# Tuning a minibinder against Kiloniella diadenosine tetraphosphate hydrolase

On diadenosine tetraphosphate hydrolase from Kiloniella, a helix, a strand and a loop from early in the chain lie beside a loop and helix from near its end. Together they form the surface that our 79-residue minibinder covers.

Target sequence: MAFALHERLKADTVTITELEHCRVLLMNDSQYPWLILVPRYNDLRDLHDLSEDLFAPVMEEIRYVSEVLTKECDAFKINVAALGNMVPQLHIHIIARFEDDAAWPGPVWGVKEPRPYAIDDLKAIKSKLGTAIEGGCKSPE

Starting binder: GKKRVLLKIQEGKKWEPLIIEYDDDKEAQRKVMPVVKEWAEKQGLDVEKMMEKYLGRLQTALTNAEGDEVPLVLELPKN

Backbone model:
């Protein structure tokens, strides 16, 4: 079967770009710079479902995107999580955190309702992060 | 080309279609969001919460769109 995003992810995110293994999504919540990586393979629920030859490359993409997000947002910390029981499809949150953000010092879940970007701001952050991720990406040649 | 939001609106167990034509994304928001408000009021939902949820989903749908038709589904909350 062809790869497809879970409907809830599709509804709540914009696609920023594609890496070798993961699709990079942006959560439409202006309160946090919030990326989601989805490995483009079927039948993955949790990280341990990644085959031996995919685990390290996917972890490297998580590391790389974390570094880009830190630099682009001047983040105090990055939170990385594979949380999300309502969306069984494997997805990894990569969230820039600031000491004055809406949820600090706790996780972003269960604190406040999402606050969408203004449409022009959504397009601008999508473009900015997409260019940054693509600009540092090593080509597999 | 002429762009359209294709709404599917849940009212109880029925789904009602509605097509909204627009020229740009701000017009789409201006035309669709009153429909969301009226729907939330009619269904007895938290109007402010539904308006923010569906503003967000409309924006993602507009931003992800690759053609002239933009689907948006207004569904009743599940427990």
């Amino acid at each position: 079967m062809a790869f497809a995003l879970h409907e809830r992810l599709k509804a709540d995110t914009v696609t920023i770009t594609e890496l070798e293994h993961c699709r990079v999504l942006l959560m439409n919540d202006s309160q946090y710079p919030w990326l989601i990586l989805v490995p483009r393979y079927n039948d993955l629920r949790d990280l341990h479902d990644l085959s031996e030859d995919l685990f390290a490359p996917v972890m490297e993409e998580i590391r790389y995107v974390s570094e880009v997000l830190t630099k682009e947002c001047d983040a105090f910390k990055i939170n990385v999580a594979a949380l999300g029981n309502m969306v069984p499809q494997l997805h990894i949150h990569i969230i820039a955190r600031f000491e004055d953000d809406a949820a600090w010092p706790g996780p972003v879940w269960g604190v406040k309702e999402p606050r969408p970007y203004a449409i022009d701001d959504l397009k601008a952050i999508k473009s900015k992060l997409g260019t940054a991720i693509e600009g540092g990406c090593k080509s597999p040649e | 080309g002429k762009k359209r939001v294709l709404l599917k609106i849940q009212e109880g167990k029925k789904w009602e279609p509605l097509i909204i034509e627009y020229d740009d994304d701000k017009e789409a928001q201006r035309k669709v969001m009153p429909v969301v408000k009226e729907w939330a009021e009619k269904q007895g939902l938290d109007v402010e919460k539904m308006m923010e949820k569906y503003l967000g989903r409309l924006q993602t749908a507009l931003t992800n769109a690759e053609g002239d038709e933009v689907p948006l589904v207004l569904e009743l909350p599940k427990n």

Nothing here is measured in a lab: every structure and every effect on binding is a computational prediction. Each mutant is built on the best design so far, the running best, and compared with it.

## E52→P and T60→S

Two second-helix changes in the binder, E52→P and T60→S, weaken predicted binding. The binder's T60 hydrogen-bonds to the backbone of target A11 and nestles against D12, T13, V14 and N28. Serine bonds to the A11 and T13 backbones but loses that close fit. Proline only grazes target P116, where E52 rested, and may also strain the helix. Either change could be responsible, and neither is kept.

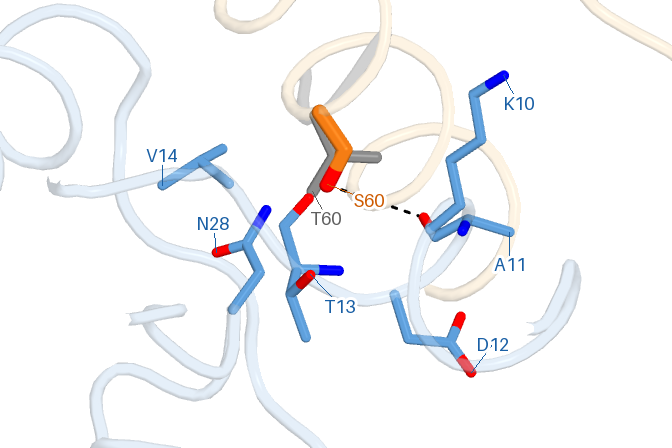
T60→S near target A11, T13 and N28, with the old side chain gray, the new one orange and target residues blue. Only one of the repeated predictions is pictured each time, with dashes for its possible hydrogen bonds; the text counts only contacts that most of the models share.

## T60→N

Swap in T60→N and the design ends up a stronger binder in the prediction. Asparagine keeps the bond to the target's A11 backbone, stays against T13, V14 and N28, and adds hydrogen bonds to N28 and the D12 backbone. Its amide can donate and accept hydrogen bonds farther out than threonine's hydroxyl, which probably suits this polar site. This mutant becomes the running best.

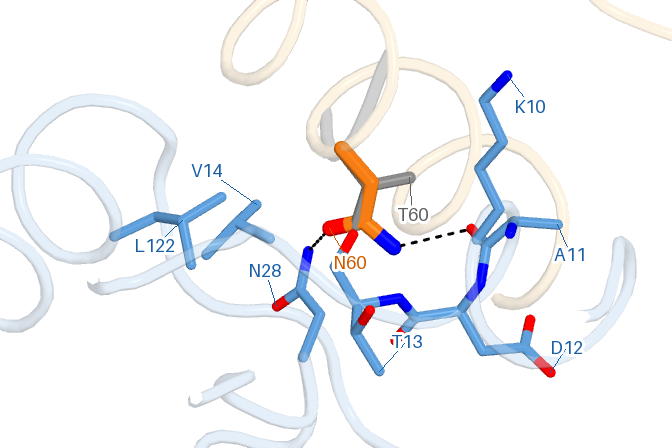
T60→N among target A11, D12, T13, V14 and N28.

## K26→Y and P71→E

Under K26→Y and P71→E, computed binding is better. In the binder's first helix, K26 forms a salt bridge with target D120. Tyrosine trades it for a hydrogen bond and lies against both I119 and D120. Position 71, on the binder's third strand, has no lasting target contact before or after. The tyrosine's broad surface is the likelier explanation, though no mutant separates the changes. Both carry forward.

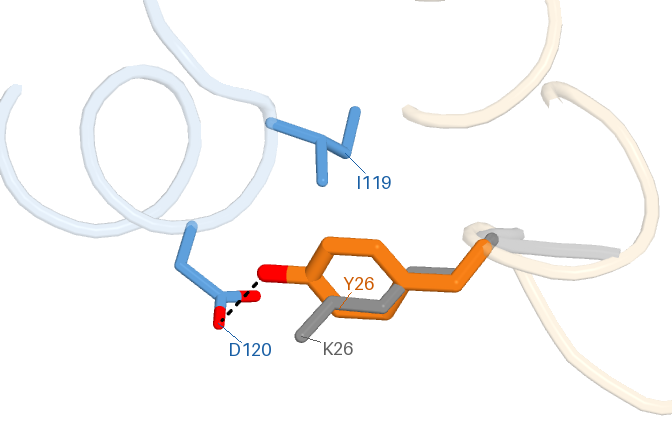
K26→Y beside target I119 and D120.

## K53→L

The second-helix change K53→L leaves predicted binding about as it is. Lysine makes no consistent contact with the target, and leucine merely brushes its D12, suggesting a peripheral position. Elsewhere, binder T63 loses touch with target K126. The running best keeps K53.

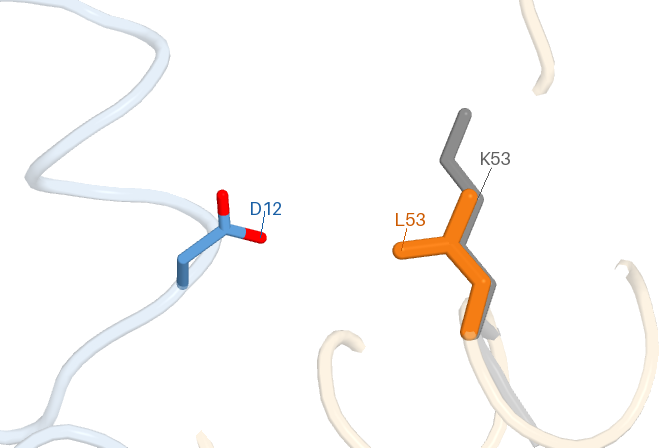
K53→L near target D12.

## Y26→I and N60→S

Swap in Y26→I and N60→S and the model gives a much weaker binder. Isoleucine gives up tyrosine's contacts with target D120 and scarcely reaches I119. Serine reduces asparagine's network to a hydrogen bond with the target's T13 backbone. Binder K49 also loses its salt bridge to target E113. With losses at several sites, the blame can't be divided, and both changes are dropped.

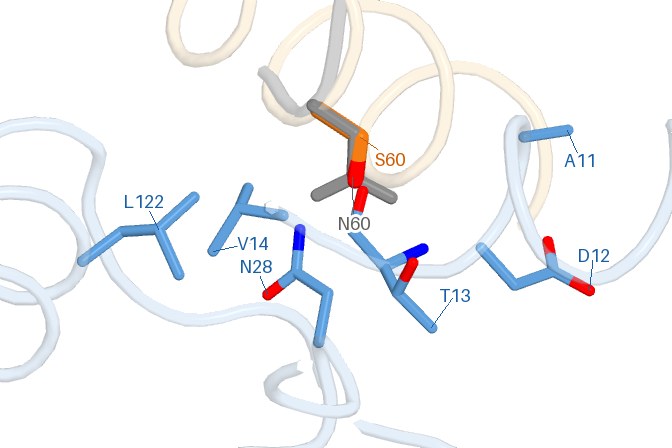
N60→S with target A11, D12, T13 and N28.

## Q29→I and T63→V

Under Q29→I and T63→V, modelled binding improves. In the first helix, isoleucine leans on target I119, as glutamine did. In the second, valine retains threonine's contacts with target V14 and K126 and adds L122 and K123. Both changes replace polar groups with hydrocarbon, a plausible match for these nonpolar residues and the lysines' long carbon stems. The pair shares the credit and joins the running best.

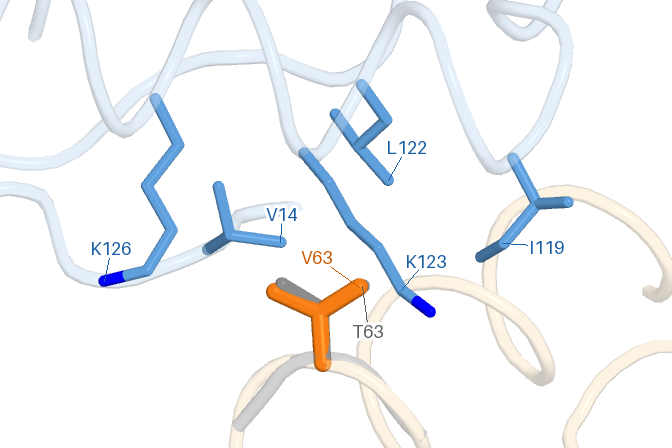
T63→V among target V14, L122, K123 and K126.

## N60→M and N64→D

The second-helix pair N60→M and N64→D greatly weakens predicted binding. The mutant can't be placed on the target with confidence, so its contacts are unknown. In the running best, binder N64 sits against target V14 and hydrogen-bonds to the T13 and T15 backbones, next to N60's network. Neither methionine nor charged aspartate has a side-chain hydrogen-bond donor, which may explain the drop. Both asparagines stay.

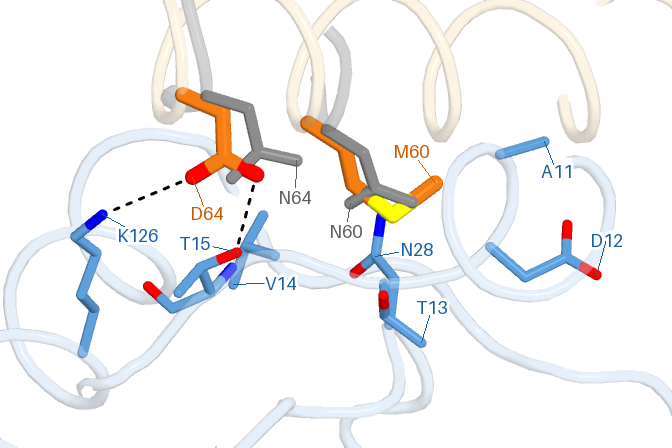
N60→M and N64→D with target A11 through T15 and N28.

## D25→L and K49→H

Put in D25→L and K49→H and the expected result is a weaker binder. Both remove salt bridges: first-helix D25 pairs with target K123, and second-helix K49 with target E113. Leucine still touches K123 and adds I119, while histidine stays against E113, but contact apparently doesn't replace charge pairing. Binder V63 also slips off target L122 and K123. Neither change is kept.

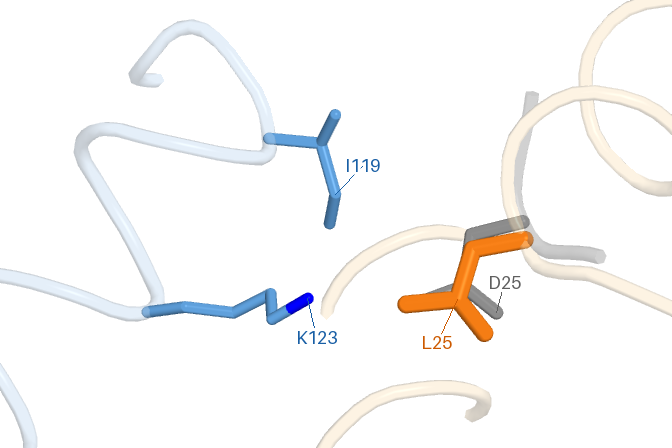
D25→L beside target I119 and K123.

## N64→T

Under N64→T, predicted binding is worse. Threonine preserves the contact with target V14 but loses the hydrogen bonds to the T13 and T15 backbones. Binder Y26 also fits less closely against target D120. This lone change shows that position 64 matters, probably because threonine can't span the strand's backbone groups as an amide does. N64 stays.

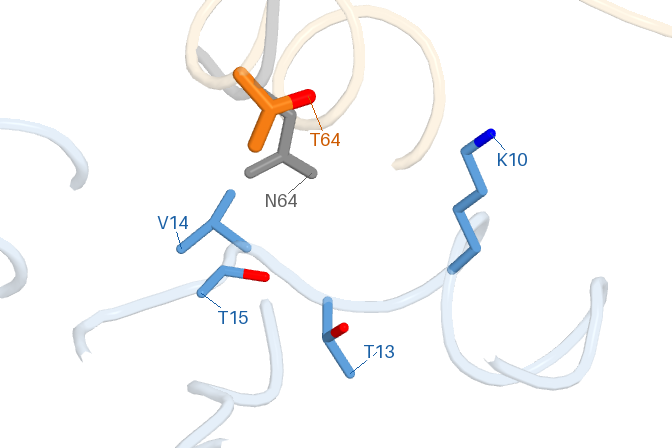
N64→T alongside target T13, V14 and T15.

## K49→I and R57→Y

Two charge-removing changes in the second helix, K49→I and R57→Y, weaken computed binding. Isoleucine only skims target E113, and tyrosine rests on target A11 and D12 without arginine's salt bridge to D12. Binder G56 also loses its backbone hydrogen bond to target N28. Removing R57 takes a positive charge away from the target's like-charged R8, but any relief seems outweighed by the losses. The running best stands.

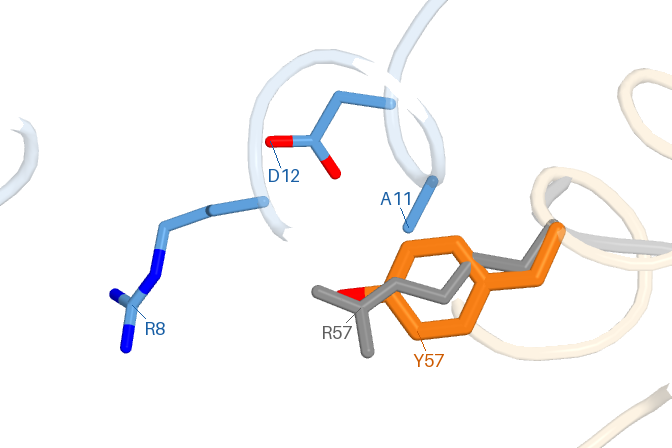
R57→Y near target R8, A11 and D12.

## I29→F and N60→Y

Swap in I29→F and N60→Y and the design is predicted to bind far more weakly. No reliable arrangement of the complex emerges, so only the old contacts offer clues. Binder N60 is closely surrounded by target A11 through V14 and N28, where a tyrosine ring may not fit. Phenylalanine could also disturb the contact with target I119. Both are discarded.

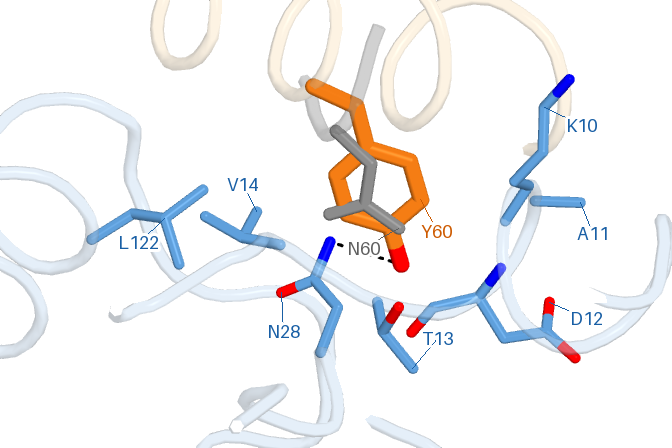
N60→Y with target A11 through V14 and N28.

## Q59→V and V63→M

Under Q59→V and V63→M, modelled binding is worse. The binder's second-helix Q59 hydrogen-bonds to target N28 and the Y117 backbone, linking the two halves of the site. Valine keeps only its contact with target I119, while methionine reaches the same residues as V63.

Other contacts shift too: binder D25 and E52 gain some, while Y26, I29 and L55 lose some. The missing glutamine bonds are a plausible cause, though not an isolated one. Neither change carries forward.

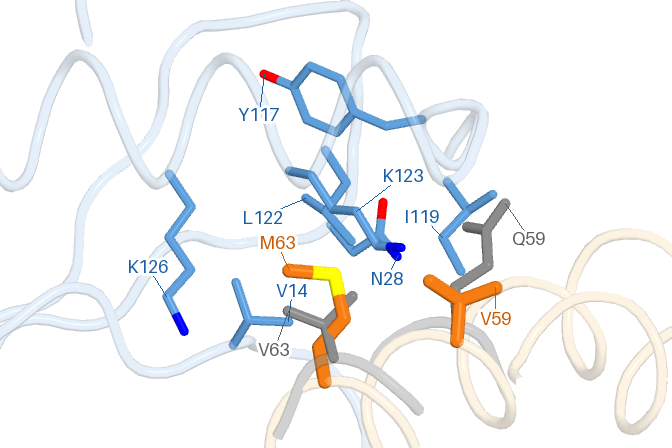
Q59→V and V63→M among target V14, N28, Y117, I119 and L122.

## G56→F

The second-helix change G56→F sharply weakens predicted binding. With no side chain, glycine lets the binder's backbone come close enough to hydrogen-bond to target N28. Phenylalanine touches target D12, N28, P114 and P116, but that bond disappears. Binder L55 also loses its fit against target P116, and N60 against N28, although binder D25 and V63 gain contact with I119. The ring probably wedges the helix out of position. G56 stays.

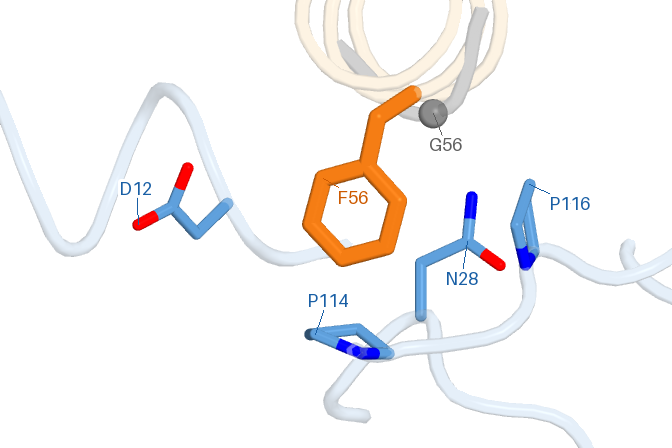
G56→F among target D12, N28, P114 and P116.

## D25→E and N64→F

Bring in D25→E and N64→F and the binder comes out much weaker in the prediction. Glutamate preserves the salt bridge with target K123 and adds contact with I119. Phenylalanine lies against target V14 and T15 but can't make asparagine's bonds to the backbone. That makes position 64 the likelier culprit, without clearing D25→E. Both are dropped.

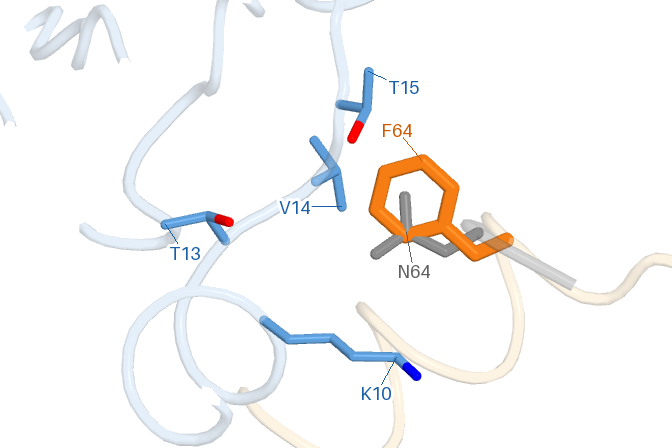
N64→F alongside target T13, V14 and T15.

## N64→Y

Under N64→Y, computed binding is far worse. Tyrosine touches target V14 and T15 and hydrogen-bonds to T15's backbone and side chain, but loses asparagine's bond to the T13 backbone. The contacts alone don't explain so large a drop, though the ring's bulk may contribute. The running best is unchanged.

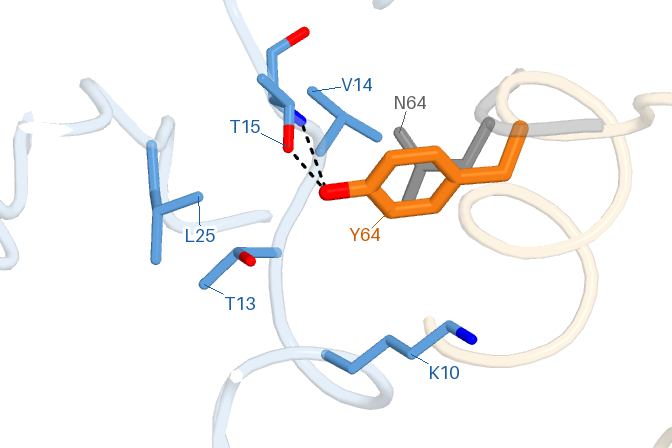
N64→Y with target T13, V14, T15 and L25.

## Q59→I and N64→T

Two amide replacements in the binder, Q59→I and N64→T, greatly weaken predicted binding. Isoleucine touches target I119 and L122, and threonine touches V14, but the old side chains' hydrogen bonds to N28, Y117, T13 and T15 are gone. Target I119 gains binder D25, L62 and V63 as neighbours and loses I29. The drop exceeds that of N64→T alone, suggesting that Q59 matters too. Neither change is kept.

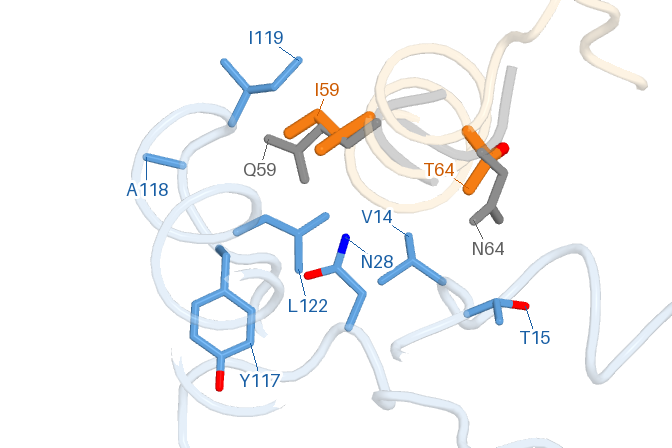
Q59→I and N64→T among target V14, T15, N28, Y117 and I119.

## The final design

The overall best combines K26→Y, Q29→I, T60→N, T63→V and P71→E. It is predicted to bind far better than the starting design, with a confidently modelled interface.

Final binder: GKKRVLLKIQEGKKWEPLIIEYDDDYEAIRKVMPVVKEWAEKQGLDVEKMMEKYLGRLQNALVNAEGDEVELVLELPKN

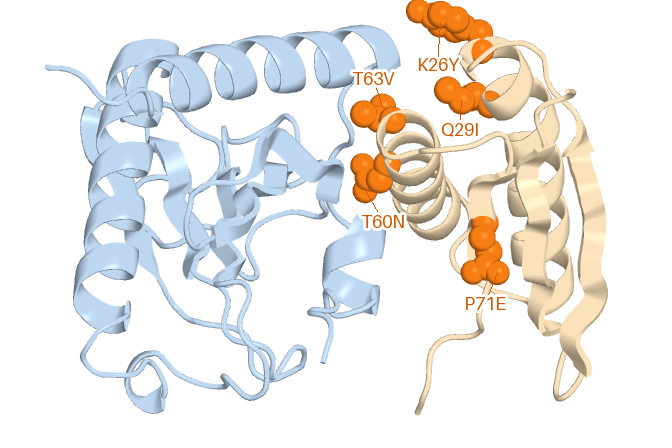
The final complex, with the target pale blue, the binder pale orange and side chains that differ from the start as orange spheres.

## What this target wants from a binder

The predictions favor a second helix that presents amides to the target's backbone and N28: asparagine at binder positions 60 and 64 and, on less direct evidence, glutamine at 59. Glycine at 56 appears to let that helix sit close.

Beside this polar centre, they favor tyrosine at binder position 26 against target I119 and D120, isoleucine at 29 against I119, and valine at 63 against V14 and L122. They also favor keeping the salt bridges from binder D25, K49 and R57 to target K123, E113 and D12, respectively. All of these preferences come from paired changes, so individual contributions are uncertain.

The changes to avoid are bulky residues at 56, 60 or 64, short hydroxyl side chains in place of the asparagines, and trades of hydrogen bonds or several salt bridges for nonpolar contact alone. In these models, touching more target residues doesn't make up for losing well-placed bonds to its backbone.